The target is a T9SS type A sorting domain-containing protein from Mangrovimonas sp.

Target sequence: MKIKCYYQNQELTVSSQNTITAIHIYDLNGKVFYAIEPKKNNLTISLIDFNMASSVYIVKVQTQQGNFYKKFFVDKRFN

Starting nanobody, numbered sequentially: DVQLQASGGGSVQAGGSLRLSCVASQNISRFAALGWYRQVPGSQRERVALITLAGIIYAGSVEGRFTISRDNAKNSIYLQMNNLKPEDSAVYYCRAIDVYSYWGQGTQVTVSS

Here is the predicted structure of the unmutated complex.
Amino acid sequence: MKIKCYYQNQELTVSSQNTITAIHIYDLNGKVFYAIEPKKNNLTISLIDFNMASSVYIVKVQTQQGNFYKKFFVDKRFN
Amino acid sequence: DVQLQASGGGSVQAGGSLRLSCVASQNISRFAALGWYRQVPGSQRERVALITLAGIIYAGSVEGRFTISRDNAKNSIYLQMNNLKPEDSAVYYCRAIDVYSYWGQGTQVTVSS
């Protein structure tokens, strides 16, 4: 399972060889900020309107082949 | 595809109230976020209120005066606007967000002194 995932300019970009069945974004306390079922291999998620505090967040990328997790940092001052 | 139909705009004197409605062509429970934005001529659309899984976000200028709500059974989103001010005058748009953004047609709100 090969997944590329990065956060830049208030956007989260996800690319997977397997179809992405779900994406969840949550903070370190487990509070969920974003959840979608895209059914796509590639997508970009804009977080600019979600008023997320400056902090570390976790993205969970679900596929039929398994789950992928990555930490990323949101810097609210960027807006 | 997703269609959103906004209504409820109009003219009102300062201090008055209006309630905006937005009806979606699909089940609104599928979306990551649902909200209202507004735009005055020459400016970008600004977020007024957004329902997310983490909670509801209001613009600072409307907090305490506006209330966003949803009714999943009616596939509808509402914006209750109380204590309206002239600076609230704008075209208001509803928005639904998943992988894509879907926008309703605007409804004009005009608040006179």
């Amino acid at each position: 399972m090969k997944i590329k995932c990065y956060y830049q300019n208030q956007e989260l970009t996800v690319s997977s060889q397997n179809t992405i069945t779900a994406i969840h974004i949550y903070d370190l306390n487990g509070k969920v900020f974003y959840a979608i079922e895209p059914k796509k291999n590639n997508l970009t998620i804009s977080l600019i309107d979600f008023n997320m505090a400056s902090s570390v967040y976790i993205v969970k990328v679900q596929t039929q082949q398994g789950n992928f997790y990555k930490k990323f940092f949101v810097d609210k001052r960027f807006n | 595809d997703v269609q959103l139909q906004a209504s409820g705009g109009g003219s009102v004197q300062a201090g008055g109230s209006l309630r905006l409605s937005c009806v979606a062509s699909q089940n609104i429970s599928r979306f990551a976020a649902l909200g209202w934005y507004r735009q005055v001529p020459g400016s970008q659309r600004e977020r007024v209120a957004l329902i997310t899984l983490a909670g509801i976000i209001y613009a600072g200028s409307v907090e305490g005066r506006f209330t966003i709500s949803r009714d999943n059974a009616k596939n509808s989103i509402y914006l209750q606007m109380n204590n309206l001010k002239p600076e609230d005058s704008a075209v208001y748009y509803c928005r639904a967000i998943d992988v894509y953004s879907y926008w309703g047609q605007g409804t004009q709100v005009t608040v006179s002194s």

All structures here are computed, and every change in binding reflects how a structure prediction model rates the variant's interface, not a measurement.

The first variant is A32L+D98M+Y100W. In the starting binder, A32 of CDR1 rests against target Y34, while in CDR3, D98 shares a backbone hydrogen bond with that tyrosine and Y100 hydrogen-bonds to target K40. The combination is predicted to destabilize the complex severely, and the model finds no convincing way to dock it. All three side chains grow, so crowding is plausible, but no single substitution can be blamed.

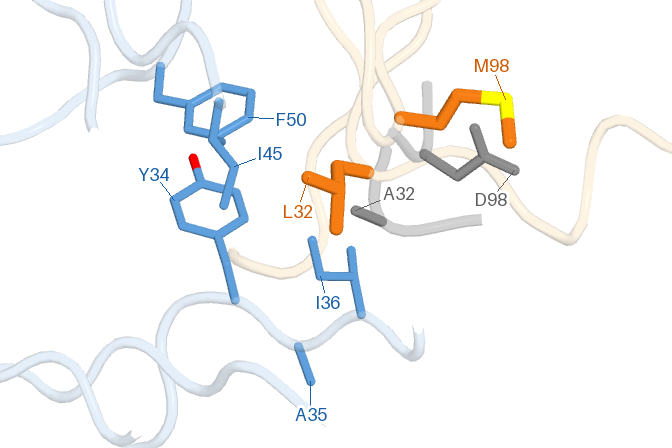
A32L and D98M near target Y34, A35, I36 and F50, with old side chains in gray, new ones in orange and target residues in blue. Only one of the repeated predictions is pictured each time, with dashes for its possible hydrogen bonds; some don't hold up in repeat predictions, and the text doesn't count them.

Next, L53D+I97E+Y100D replaces the CDR2 leucine lying on target V32, Y34 and A35, the CDR3 isoleucine touching target F50, and the tyrosine bonded to K40. By the model, this variant is far less likely to bind, and it has no reliable pose. Two of the new carboxylates replace nonpolar contacts, where shedding water would probably cost more than the target could repay.

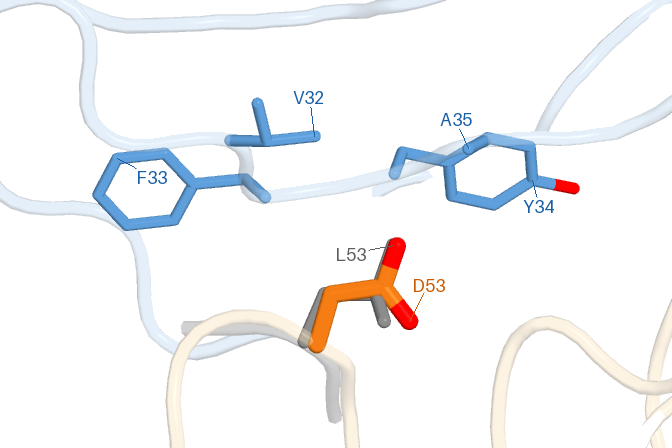
L53D, overlaid on the earlier design's pose, beside target V32, F33, Y34 and A35.

A33K+T52S+L53F changes two binder residues that meet target F50, A33 in CDR1 and T52 in CDR2, along with the leucine on target V32, Y34 and A35. Predicted binding weakens sharply, and the binder can no longer be placed with confidence. A long, charged lysine seems ill suited to a spot where a methyl group met an aromatic ring, though the bulkier F53 or the smaller S52 could also contribute.

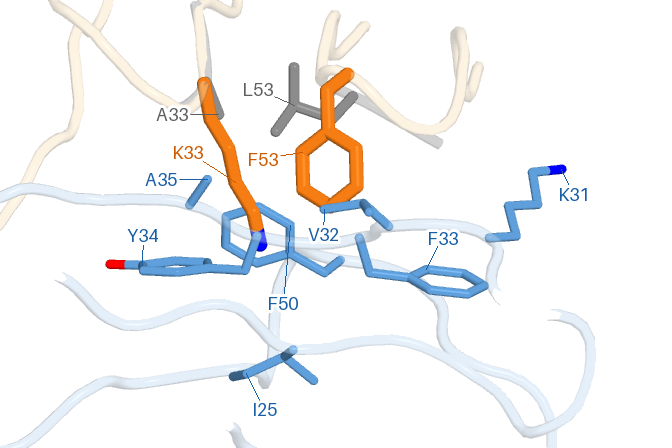
L53F and A33K, superimposed on the earlier pose, with target V32, F33, Y34, A35 and F50.

A33D+T52P+R95A alters the same two neighbors of target F50 and removes the CDR3 arginine that forms a salt bridge with target D49. The model predicts a much less stable complex and settles on no clear arrangement. Losing the ion pair, putting a charge beside the ring and constraining the CDR2 backbone are all possible causes.

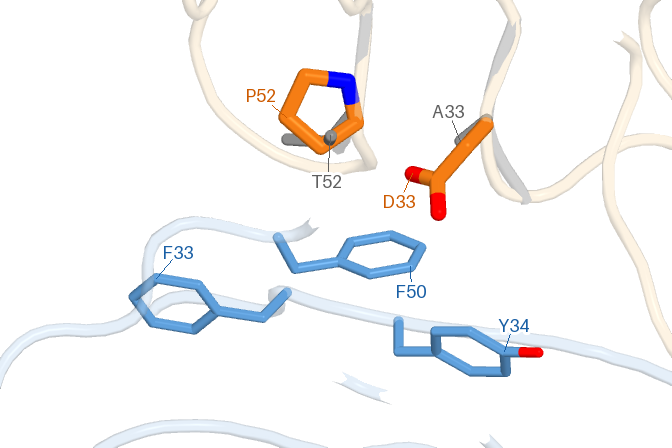
A33D and T52P, laid onto the earlier pose, near target F33, Y34 and F50.

I97L+D98N+Y100F makes three conservative substitutions in CDR3, at residues that contact target F50, Y34 and K40, respectively. This is predicted to weaken binding. L97 still lies against F50 and N98 keeps the backbone hydrogen bond, but F100, lacking the hydroxyl, only grazes K40. That lost bond is the visible difference, although the altered branching at position 97 could matter as much or more.

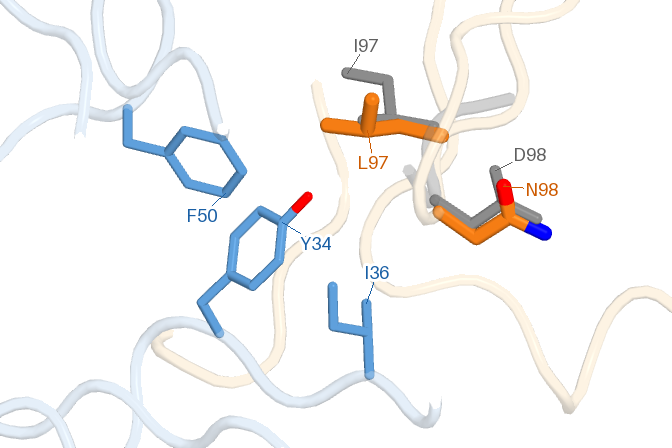
D98N and I97L alongside target Y34, I36 and F50.

V99A shortens a CDR3 side chain that touches target P38 and L43. The predicted stability of the complex is essentially unchanged, and the starting design remains the running best. Alanine keeps the P38 contact and gives up L43, while binder Y100 now leans against target K40. The valine's two methyl groups apparently contribute little.

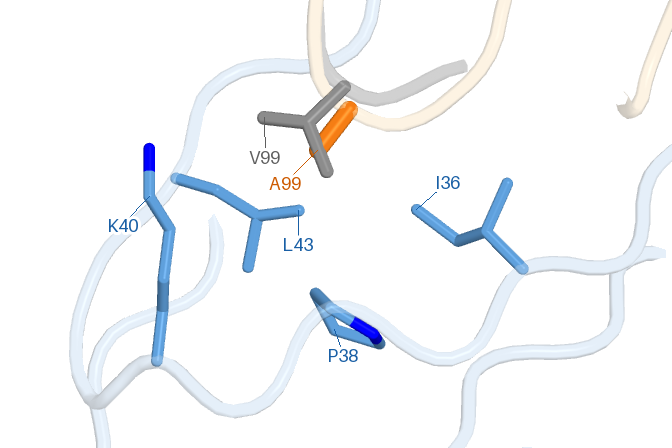
V99A with target I36, P38, K40 and L43.

In L50F, the binder's CDR2 leucine that sits against target D49 becomes aromatic. The model makes this variant less likely to bind. The new ring still touches D49, so the contacts do not explain the decline. One possibility is crowding around that aspartate, which also hydrogen-bonds to the binder's framework residues Y37 and R47 and pairs with R95.

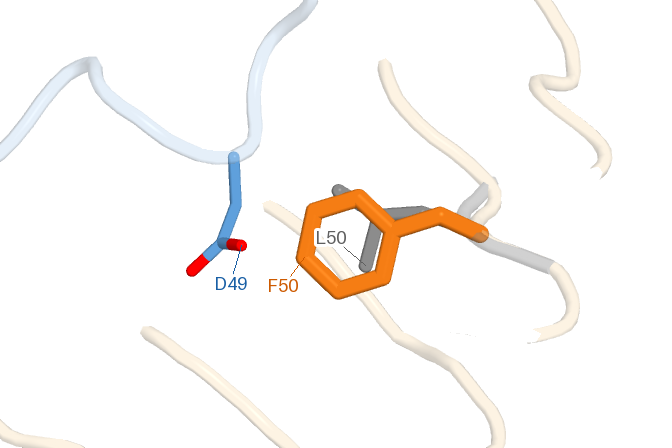
Binder substitution L50F next to target D49.

D98N on its own removes the charge from the residue that shares a backbone hydrogen bond with target Y34. Predicted binding stays about level. The bond survives, suggesting that it does not need the carboxylate. This also points to I97L, Y100F or the combination as the source of the earlier CDR3 variant's decline.

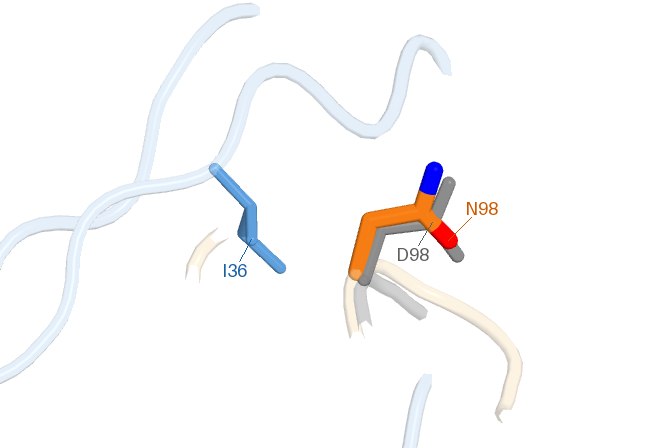
D98N beside target I36.

A54V enlarges a CDR2 alanine that makes a backbone hydrogen bond with target K31, pairs main chain to main chain with V32, and touches F33. This one substitution is predicted to destabilize the complex drastically, leaving no trustworthy pose. Main-chain pairing requires a close approach, and a β-branched side chain probably either does not fit or disfavors the local backbone conformation.

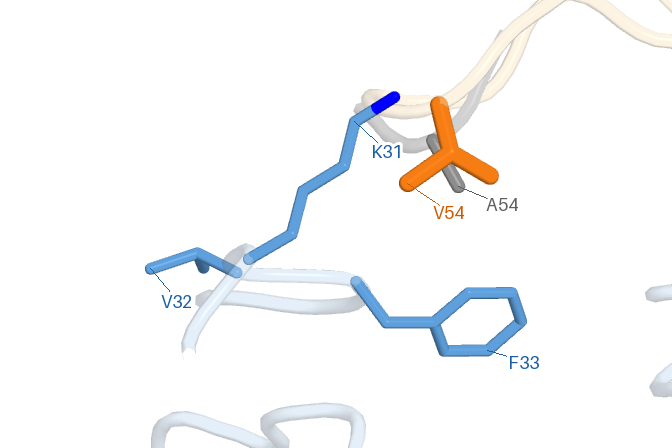
A54V with target K31, V32 and F33.

One residue earlier, L53P replaces the leucine on target V32, Y34 and A35. The substitution is predicted to strengthen binding, and the variant becomes the running best. Proline keeps V32 and Y34 and trades A35 for F33. Its compact, nonpolar ring suits this aromatic stretch, and its restricted backbone may hold CDR2 ready for the neighboring A54 to pair with the target.

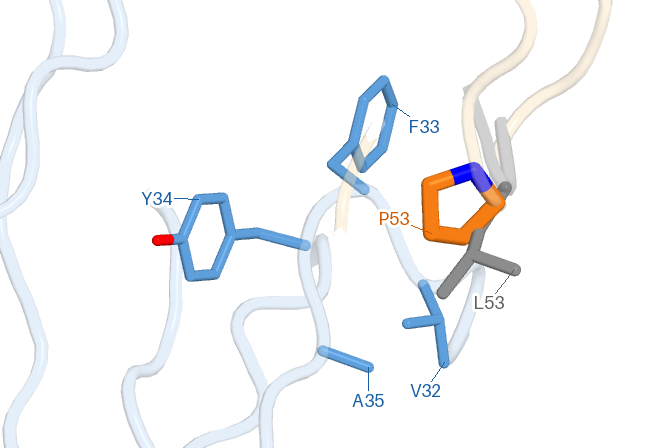
L53P against target V32, F33, Y34 and A35.

On that background comes I28L+L34V+Y100N. Binder I28 and L34, both in CDR1, have no persistent contact with the target, whereas Y100 hydrogen-bonds to K40. The model predicts a more stable complex, so all three substitutions join L53P in the running best. None of the new residues touches the target consistently, and the contacts offer no explanation for the gain. An indirect effect on loop shape is conceivable, and the K40 bond is evidently dispensable here.

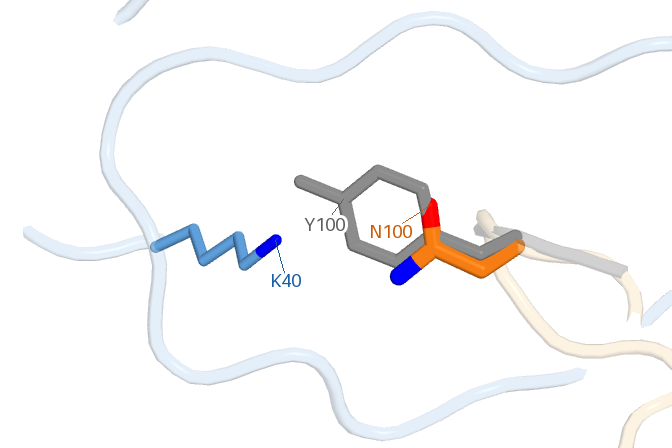
Y100N near target K40.

F31W+T52Y+V99G touches all three loops. In the running best, binder F31 just brushes target A35, T52 meets F50, and V99 rests on L43. Binding is predicted to be much weaker. W31 only skims A35 and I36, Y52 reaches both target F33 and F50, and binder L50 also gains contact with F50. Meanwhile, binder A32 loses its contact with that ring, and the backbone hydrogen bond to target Y34 passes from D98 to G99. The larger aromatics and a more flexible CDR3 may shift the binder into a poorer fit despite the added contacts.

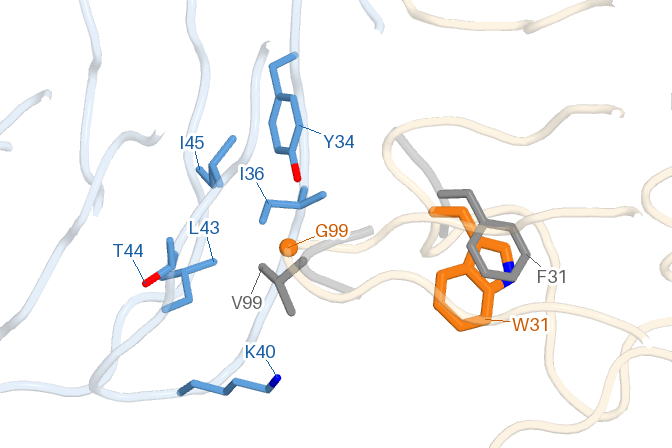
V99G and F31W with target Y34, I36, K40 and L43.

I57P puts a proline at the end of CDR2, where isoleucine contacts target F50 and N51. By the model, the binder is now less likely to bind. P57 retains only N51, so the likely cost is lost nonpolar cover for F50, perhaps compounded by backbone strain.

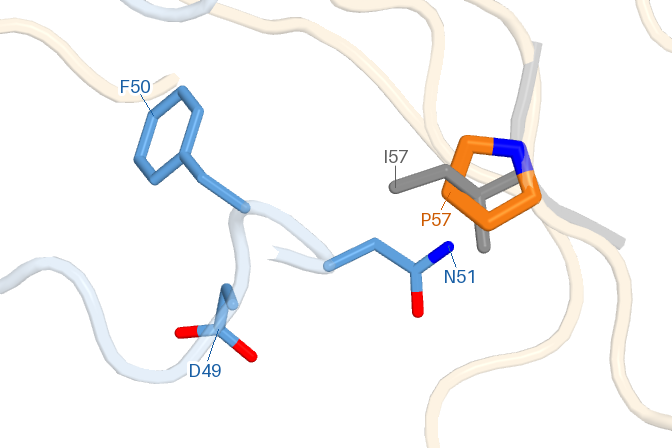
I57P beside target D49, F50 and N51.

A32D+L50A+I57P combines that proline with substitutions at binder A32, which now touches both target Y34 and F50, and binder L50, which lies against D49. The predicted destabilization is large, and no dependable pose emerges. I57P is already unfavorable alone. A carboxylate between two aromatic rings and a gap beside D49 plausibly add to the damage.

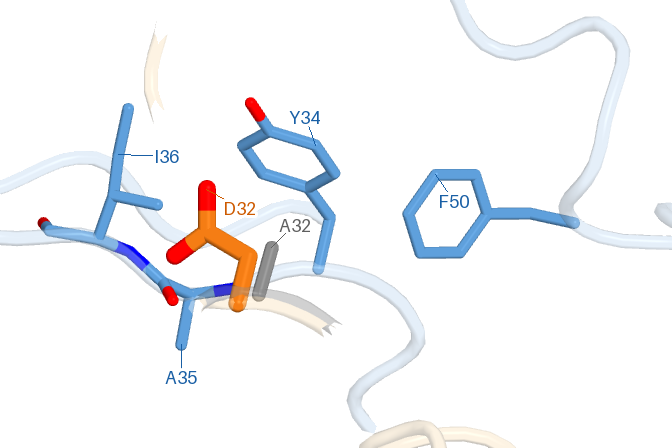
A32D, overlaid on the earlier pose, with target Y34, A35, I36 and F50.

V99Q exchanges the CDR3 valine on target L43 for a longer, polar residue. The model sees no appreciable change in binding, and the running best keeps its valine. Glutamine still reaches L43. Together with V99A, this suggests a peripheral position that accepts varied side chains.

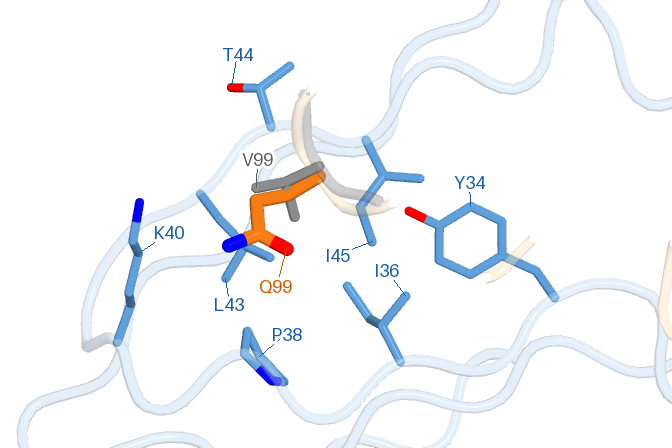
V99Q near target I36, P38, K40 and L43.

I97Q introduces the same amide where the binder's isoleucine presses against target F50. This is predicted to weaken binding greatly. Q97 hardly reaches the ring, and binder A32 loses its own contact with F50 as well. The isoleucine therefore seems to provide both a hydrophobic surface and support for the packing around it.

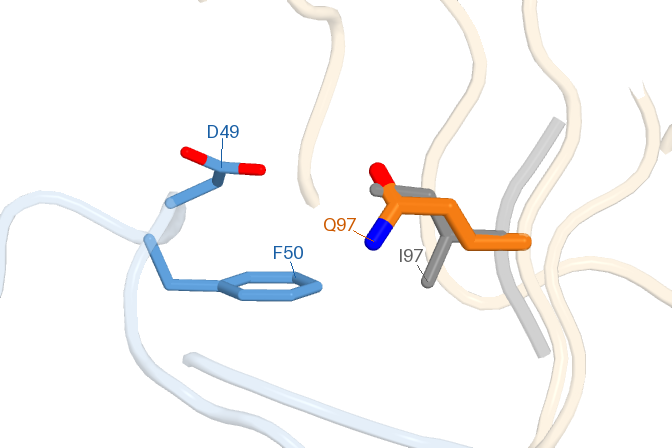
I97Q with target D49 and F50.

The best design overall carries I28L+L34V+L53P+Y100N. By the model it is far more likely to bind than the starting nanobody, although its predicted interface is only moderately confident.

Final sequence: DVQLQASGGGSVQAGGSLRLSCVASQNLSRFAAVGWYRQVPGSQRERVALITPAGIIYAGSVEGRFTISRDNAKNSIYLQMNNLKPEDSAVYYCRAIDVNSYWGQGTQVTVSS

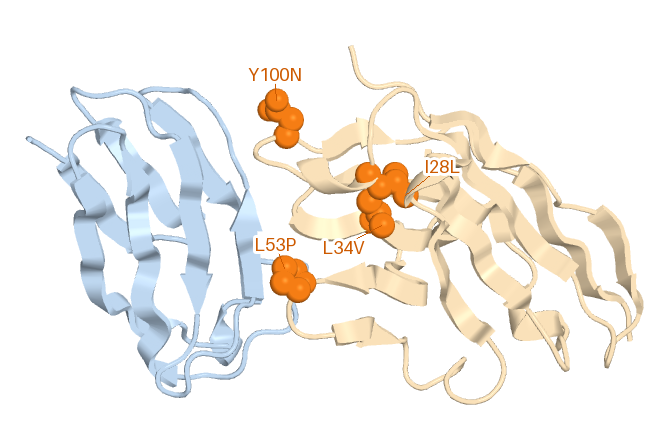
The whole final complex, with the target in pale blue, the binder in pale orange and the side chains that differ from the start as orange spheres.

The predictions favor a binder that surrounds target F50 with snug, uncharged side chains: A32, A33, T52, I57 and I97. Single substitutions support isoleucine at both 57 and 97. Every variant that puts a charge in this cluster fares much worse in the model, though each carries other changes too. Next door, target D49 is held by binder Y37, R47 and R95, which supply hydrogen bonds and a positive charge, and leucine is preferred to phenylalanine at binder position 50.

Along target V32 to Y34, the model favors a compact proline at binder position 53 and a small alanine at 54, whose main chain pairs with V32. The CDR3 edge is more forgiving: position 98 accepts aspartate or asparagine, 99 accepts alanine, valine or glutamine, and 100 need not bond to target K40. The changes to avoid, on these predictions, are added bulk at binder positions 50 and 54, proline at 57, and a polar side chain in place of I97 against target F50.